A protein surface where a strand lies beside a helix poses a mixed chemical problem. It offers backbone groups, nonpolar side chains and carboxylates close together, and a partner must cover some without depriving others of water or hydrogen bonds. Here the surface belongs to an anti-sigma factor antagonist from Geodermatophilaceae, and the partner is a nanobody. All structures and binding effects described are computed predictions, not measurements, and may be mistaken.

Target sequence: MTAAPVPDLVSIDVTGSTATGVLLTVRGEVDSSTAPQLREVLDTAFADGVPTLTIDLDAVTFLDSAGLCVLASAHRRATEAGVALRVLASSRAVVRPLQITGLYDLLAVEQPSSGAGVGAA

Starting nanobody: QVQLQESGGGLVQAGGSLRLSCATSTHTFSLITMAWFRQAPGKEREFVAVLLGAGGRTDYANSVKNRFTISRDNAKNTVYLQMNSLKPEDTAVYYCAASRIYRLLRRPEDYDNWGQGTQVTVSS

Predicted starting complex, target first:
Amino acid sequence: MTAAPVPDLVSIDVTGSTATGVLLTVRGEVDSSTAPQLREVLDTAFADGVPTLTIDLDAVTFLDSAGLCVLASAHRRATEAGVALRVLASSRAVVRPLQITGLYDLLAVEQPSSGAGVGAA
Amino acid sequence: QVQLQESGGGLVQAGGSLRLSCATSTHTFSLITMAWFRQAPGKEREFVAVLLGAGGRTDYANSVKNRFTISRDNAKNTVYLQMNSLKPEDTAVYYCAASRIYRLLRRPEDYDNWGQGTQVTVSS
Repeated sequence: MTAAPVPDLVSIDVTGSTATGVLLTVRGEVDSSTAPQLREVLDTAFADGVPTLTIDLDAVTFLDSAGLCVLASAHRRATEAGVALRVLASSRAVVRPLQITGLYDLLAVEQPSSGAGVGAA
Repeated sequence: QVQLQESGGGLVQAGGSLRLSCATSTHTFSLITMAWFRQAPGKEREFVAVLLGAGGRTDYANSVKNRFTISRDNAKNTVYLQMNSLKPEDTAVYYCAASRIYRLLRRPEDYDNWGQGTQVTVSS
């Protein structure tokens, strides 16, 4: 028998309500191996017709082109569906790829208010 | 608060079938992770089956694989456990559980919302 699968490199915590808005708290690495999990959750939220969808990326430690594609697609889908999309990020691992690709401004990325979300230099 | 209520338990002869239901009160039903656990007298609560909210992926305890099927009906906010080819060792109180974490979670401590349980008794 093969070895047990490795632990997921990403976790997604779903909170809120389809009536008031859903918050997705993403932790870990978003790359080609994990981005499909984020896409599945986003697809379900859009199909449920939520009024507001917040993606909190502040605990994400790595974001590559696969993750950026998922976020770009989410922007297009939210615009088409009239869903208020918010993206939260303050870490360099997420903010820099978003700035380089132009998605930072397109998504109107916000820093999380208050709390322990201290940016790293 | 997610409220969970199981139903459909009862007495059945070995080799028979039973379907358990778990009604939920959440507005995010399609996005939450749902699971079934069971507890036989004198034993700890053990994992039976889990169903992810998004994508519909499932996992099963080896002892029930190919005999039990977890599923859901989003229109009714209900998760099901279809139990076929029942054996006396399947006798237990069956519990429905929910978690907001998108992962195939197998431990009871990974779940923060539980139903009160429904008794399943399989006679030989």

Numbering runs sequentially along each chain, without an antibody scheme. The target presents a strand from Val10 to Gly16, neighboring Val22, and a helix face from Gln37 to Asp48. The nanobody meets them with its three binding loops, CDR1, CDR2 and CDR3. Every mutation is in the nanobody, and each step is compared with the running best, initially the starting design.

The first step is Thr28Ser + Leu31Phe in CDR1, where Thr28 rests on the target's Ser17 and Leu31 on its Val14, Val22 and Thr44. Predicted binding is weaker. Ser28 only grazes the target, while Phe31 adds contacts with Thr18, Ala45 and Val50. The pose shifts, however, and the nanobody's Arg100 loses its salt bridge to Asp13. The ring may be too bulky, though the two mutations cannot be judged separately.

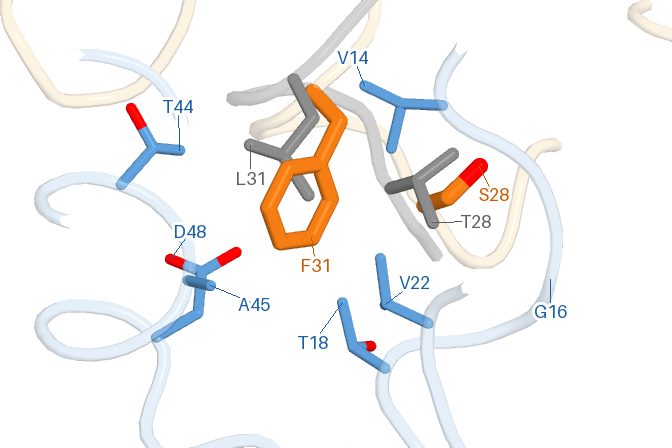
Thr28Ser + Leu31Phe near the target's Val14, Thr18, Val22 and Thr44, with old side chains gray, new ones orange and target residues blue. These views use one predicted model apiece and draw its polar contacts as dashes; only those that persist from model to model count as bonds in the text.

Arg103Tyr replaces a CDR3 residue that only brushes the target's Asp8, Val10 and Ser11. Predicted binding is about the same. Tyr103 lies just as loosely near Val6 and Gln37; the nanobody's Ile101 gains contact with Asp13, while its Tyr102 loses some packing. These changes may cancel, and the arginine stays.

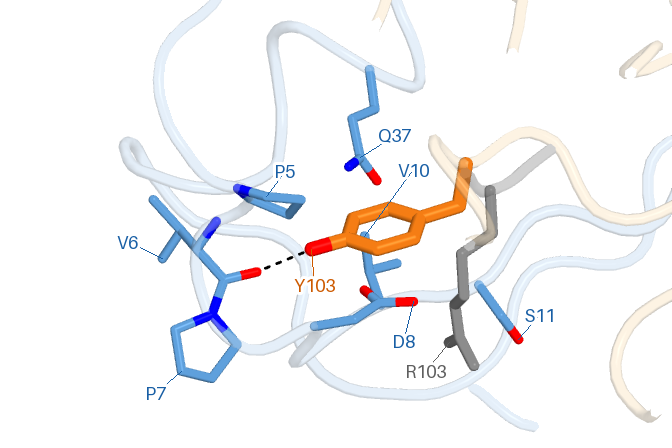
Arg103Tyr with the target's Val6, Asp8, Val10, Ser11 and Gln37.

Arg100Phe alters a CDR3 residue that lies against the target's Asp13, forms a salt bridge with it and makes a backbone hydrogen bond to Val14. The calculation disfavors the mutation, and yields no reliable pose. A plausible reason is that a phenyl ring offers the carboxylate no hydrogen-bond donor.

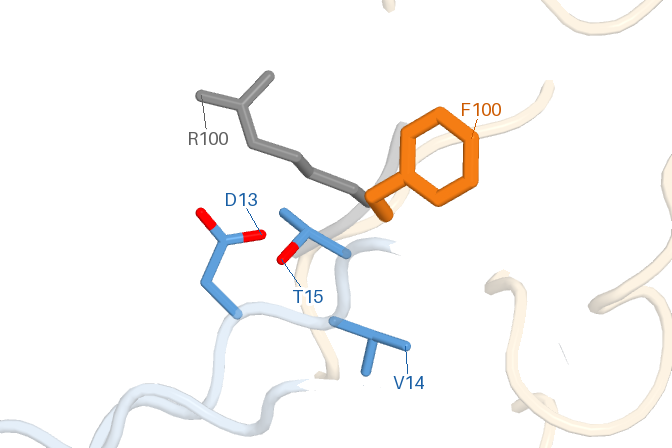
Arg100Phe beside the target's Asp13, Val14 and Thr15.

Leu31Asp puts a carboxylate in place of the leucine that touches the target's Val14, Val22 and Thr44. Predicted binding is much weaker, and the complex cannot be placed with confidence. Burying a charge among these largely nonpolar groups would cost hydration with little in return.

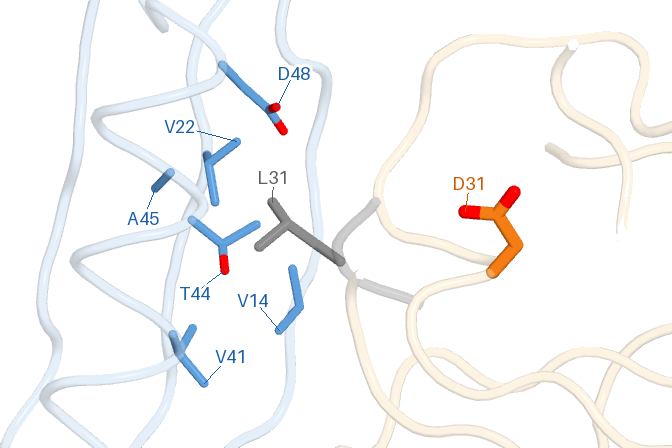
Leu31Asp, laid onto the earlier pose, with the target's Val14, Val22, Thr44 and Asp48.

In Ala54Gly + Asp112Ala, the CDR2 alanine sits against the target's Glu40 and Val41, while the CDR3 aspartate has no lasting target contact. The calculation is essentially indifferent. Gly54 just reaches Thr44, Ala112 remains out of contact, and the nanobody's His27 gains a backbone-to-backbone hydrogen bond with Thr18. Neither old side chain seems essential, but the pair is not carried forward.

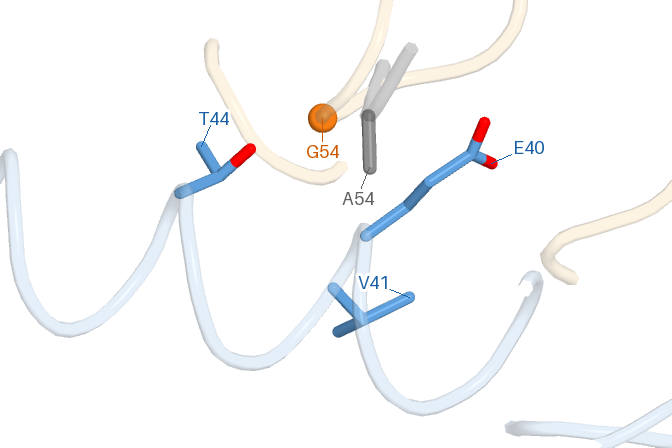
Ala54Gly near the target's Glu40, Val41 and Thr44.

Leu31Asn + Arg100Tyr changes both the leucine on the target's Val14, Val22 and Thr44 and the arginine paired with its Asp13. The combination is strongly disfavored by the calculation, with no dependable pose. A polar amide at 31 and a ring at 100 resemble the earlier unfavorable mutations, so either or both could be responsible.

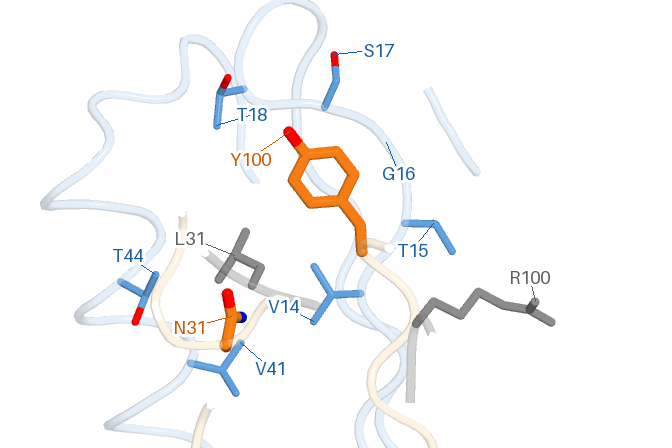
Leu31Asn + Arg100Tyr with the target's Val14 to Thr18, Val41 and Thr44.

Tyr102Lys concerns a CDR3 residue that spans strand and helix. The tyrosine pairs its backbone with the target's Ile12, packs against Ile12, Gln37 and Val41, and hydrogen-bonds to Glu40. Predicted binding becomes far weaker, and no trustworthy pose emerges. Lysine could in principle pair with Glu40, but its flexible chain probably cannot replace a broad ring.

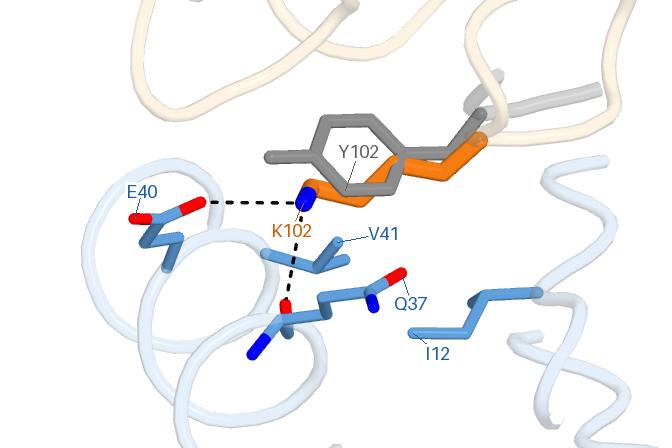
Tyr102Lys among the target's Ile12, Gln37, Glu40 and Val41.

Ser30Asn enlarges a CDR1 residue that hydrogen-bonds to the target's Asp48. Predicted binding hardly changes. Asn30 keeps the bond and adds packing on Asp48; elsewhere, the nanobody's Tyr102 gains packing on Glu40 and its Arg100 loses packing on Asp13. Either small donor seems adequate, and serine is retained.

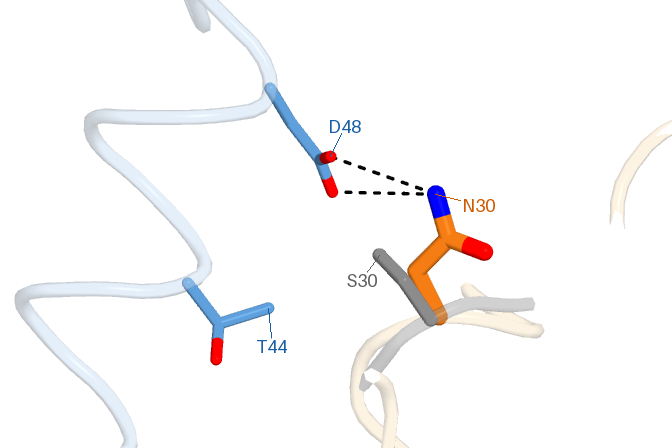
Ser30Asn beside the target's Thr44 and Asp48.

Thr28Ile + Arg100Ser replaces the threonine resting on the target's Ser17 and the arginine that bonds to its Asp13 and Val14. Predicted binding is stronger, and this becomes the running best. Ile28 packs against Val14 and Thr15, while Ser100 hydrogen-bonds to Asp13 and preserves the backbone bond to Val14. The salt bridge is thus dispensable in this combination. Added nonpolar contact and a compact donor may both help, but neither is tested alone.

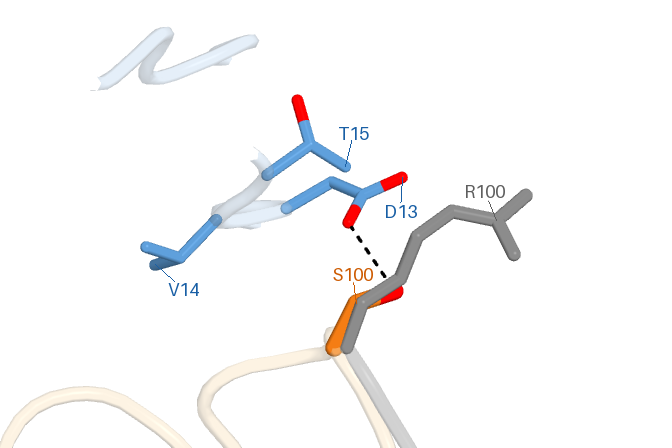
Arg100Ser with the target's Asp13, Val14 and Thr15.

Leu31Asp is now tried in this background, where the leucine touches the target's Ala45 as well as Val14, Val22 and Thr44. The calculation heavily disfavors it and again finds no convincing pose. The apparent cost of a charge in this nonpolar patch persists despite the changes nearby.

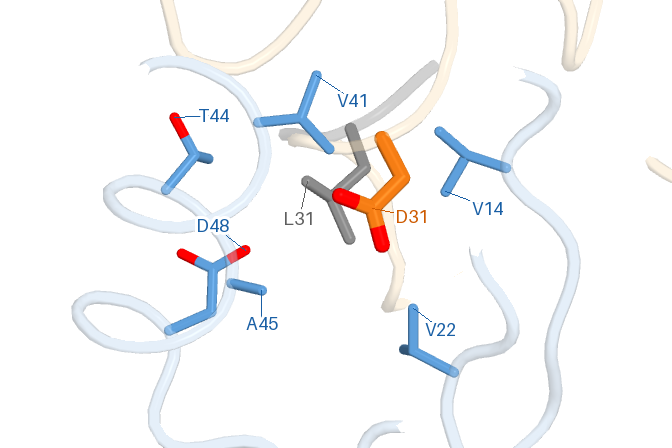
Leu31Asp, superimposed on the earlier pose, with the target's Val14, Val22, Thr44 and Ala45.

Tyr102Trp enlarges the ring that contacts the target's Ile12, Gln37, Glu40 and Val41. The mutation is favored by the calculation and joins the running best. Trp102 keeps the hydrogen bonds to the Ile12 backbone and Glu40, and packs against Ile12, Glu40, Val41 and Thr44. The nanobody's Ile101 also settles on Asp13. Indole probably suits the site because it covers more of the helix while still supplying a donor.

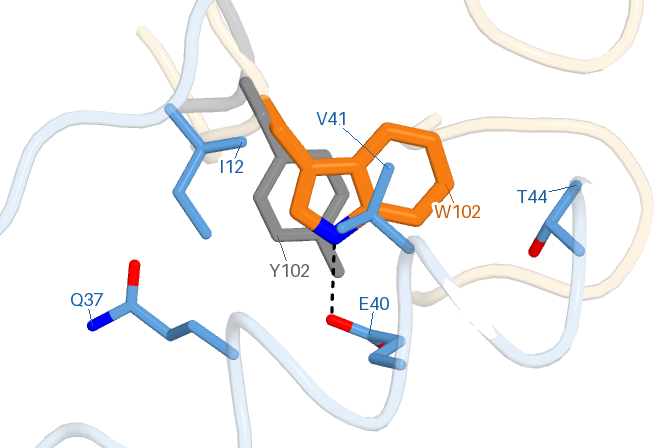
Tyr102Trp among the target's Ile12, Gln37, Glu40, Val41 and Thr44.

Gly55Ala adds a methyl group at a CDR2 position with no steady hold on the target. Stronger binding is predicted, and the alanine is carried forward. It packs against the target's Glu40, so the gain may come from this small added surface, or from a less flexible loop.

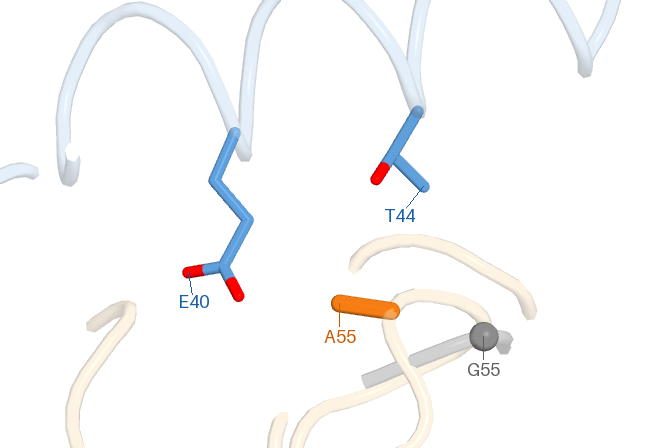
Gly55Ala near the target's Glu40 and Thr44.

Trp102Tyr restores the original ring. The tryptophan at this point packs against the target's Ile12, Glu40, Val41 and Thr44, and hydrogen-bonds to Ile12, Gln37 and Glu40. Predicted binding is much weaker. Tyr102 keeps the bonds to Ile12 and Glu40 but loses the one to Gln37 and the packing on Ile12 and Thr44, while the nanobody's Ile101 leaves Asp13. A donor alone apparently cannot substitute for the indole's breadth.

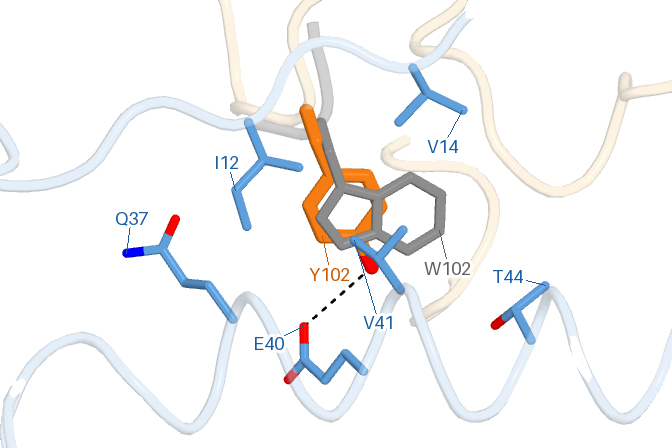
Trp102Tyr with the target's Ile12, Gln37, Glu40, Val41 and Thr44.

Leu31Thr + Trp102Phe shrinks both the leucine on the target's Val14, Val22, Thr44 and Ala45 and the tryptophan between its Ile12 and the helix. The calculation disfavors the pair. Thr31 reaches only Thr44 and Ala45, and Phe102 packs broadly but cannot hydrogen-bond to Glu40. The nanobody's Ala54 gains contacts with Thr44 as Ala55 and Ile101 lose theirs. Either mutation may contribute, and the contacts do not explain why the pair costs less than tyrosine alone.

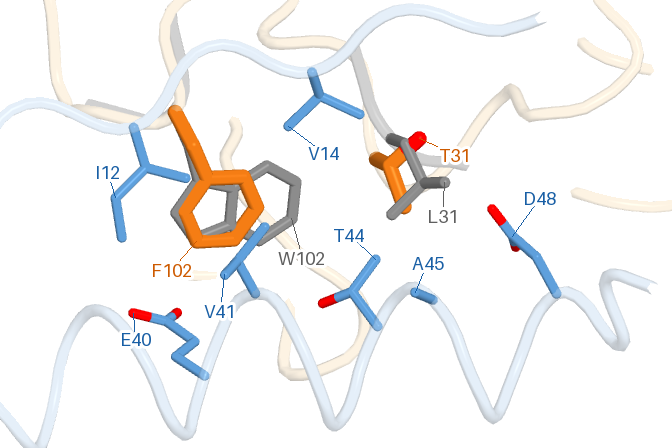
Leu31Thr + Trp102Phe with the target's Ile12, Val14, Glu40, Val41, Thr44 and Ala45.

Ser30His places an imidazole where serine hydrogen-bonds to the target's Asp48. Far weaker binding is predicted. His30 keeps that bond and packs on Asp48, much as asparagine does, so the local contacts do not account for the loss. The nanobody's Ala55 and Ile101 lose their packing, which suggests that the larger ring may disturb the fit elsewhere.

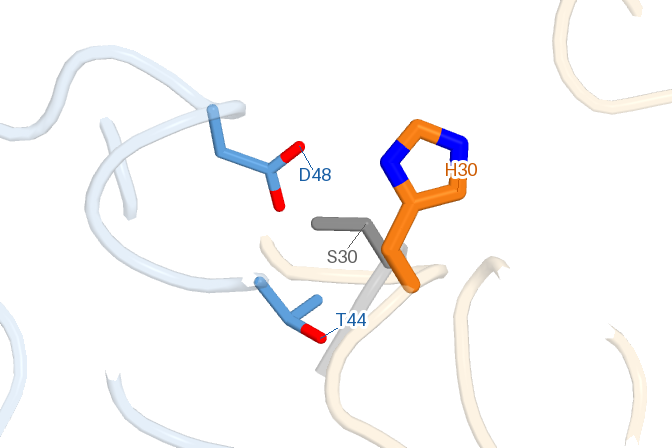
Ser30His beside the target's Thr44 and Asp48.

Trp102Leu substitutes an aliphatic side chain for the indole that contacts the target's Ile12, Gln37, Glu40, Val41 and Thr44. It is strongly disfavored by the calculation. Leu102 retains the backbone bond to Ile12 and packs against Ile12, Val14 and Val41, but loses Gln37, Glu40 and Thr44. The nanobody's Ala54 gains helix contacts, while Ile101 loses Asp13. Nonpolar character alone seems insufficient here.

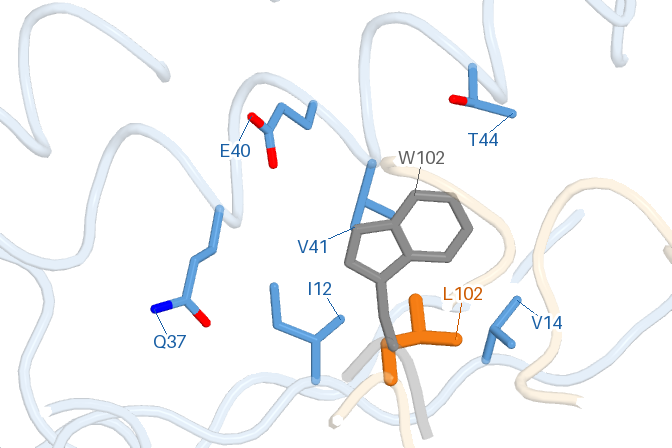
Trp102Leu among the target's Ile12, Val14, Gln37, Glu40, Val41 and Thr44.

The best design overall carries Thr28Ile + Gly55Ala + Arg100Ser + Tyr102Trp. Its predicted binding is much stronger than that of the starting nanobody, and its interface is modelled with confidence.

Final nanobody: QVQLQESGGGLVQAGGSLRLSCATSTHIFSLITMAWFRQAPGKEREFVAVLLGAAGRTDYANSVKNRFTISRDNAKNTVYLQMNSLKPEDTAVYYCAASSIWRLLRRPEDYDNWGQGTQVTVSS

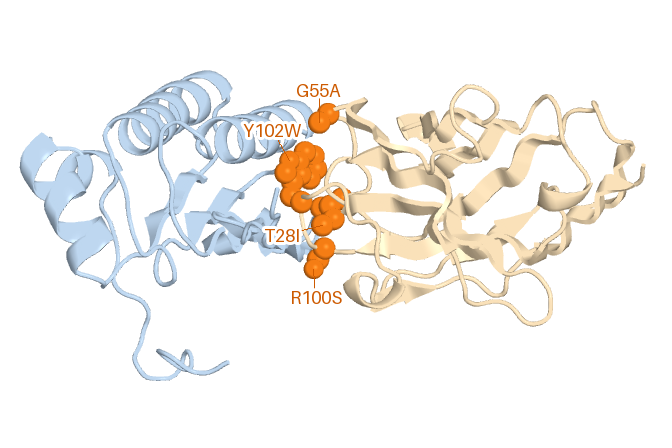
The whole final complex, with the target pale blue, the nanobody pale orange and the side chains that differ from the start as orange spheres.

The predictions favor a binder that pairs its CDR3 backbone with the target's Ile12 and Val14 and anchors two large side chains between strand and helix. Position 102 does best with tryptophan, covering Ile12, Val41 and Thr44 while hydrogen-bonding to Glu40. Position 31 does best with leucine against Val14, Val22, Thr44 and Ala45.

Around these anchors, the calculation prefers a small donor at 30 for the target's Asp48 and alanine at 55 against Glu40. Isoleucine at 28, on the strand, and serine at 100, bonded to Asp13, are supported as a pair. The final model also shows salt bridges from the nanobody's Arg57 to Glu40 and Arg103 to Asp8, although no step establishes their value. The predictions argue against charge, and probably polar groups generally, at 31, smaller side chains at 102, aromatic rings at 100 and histidine at 30.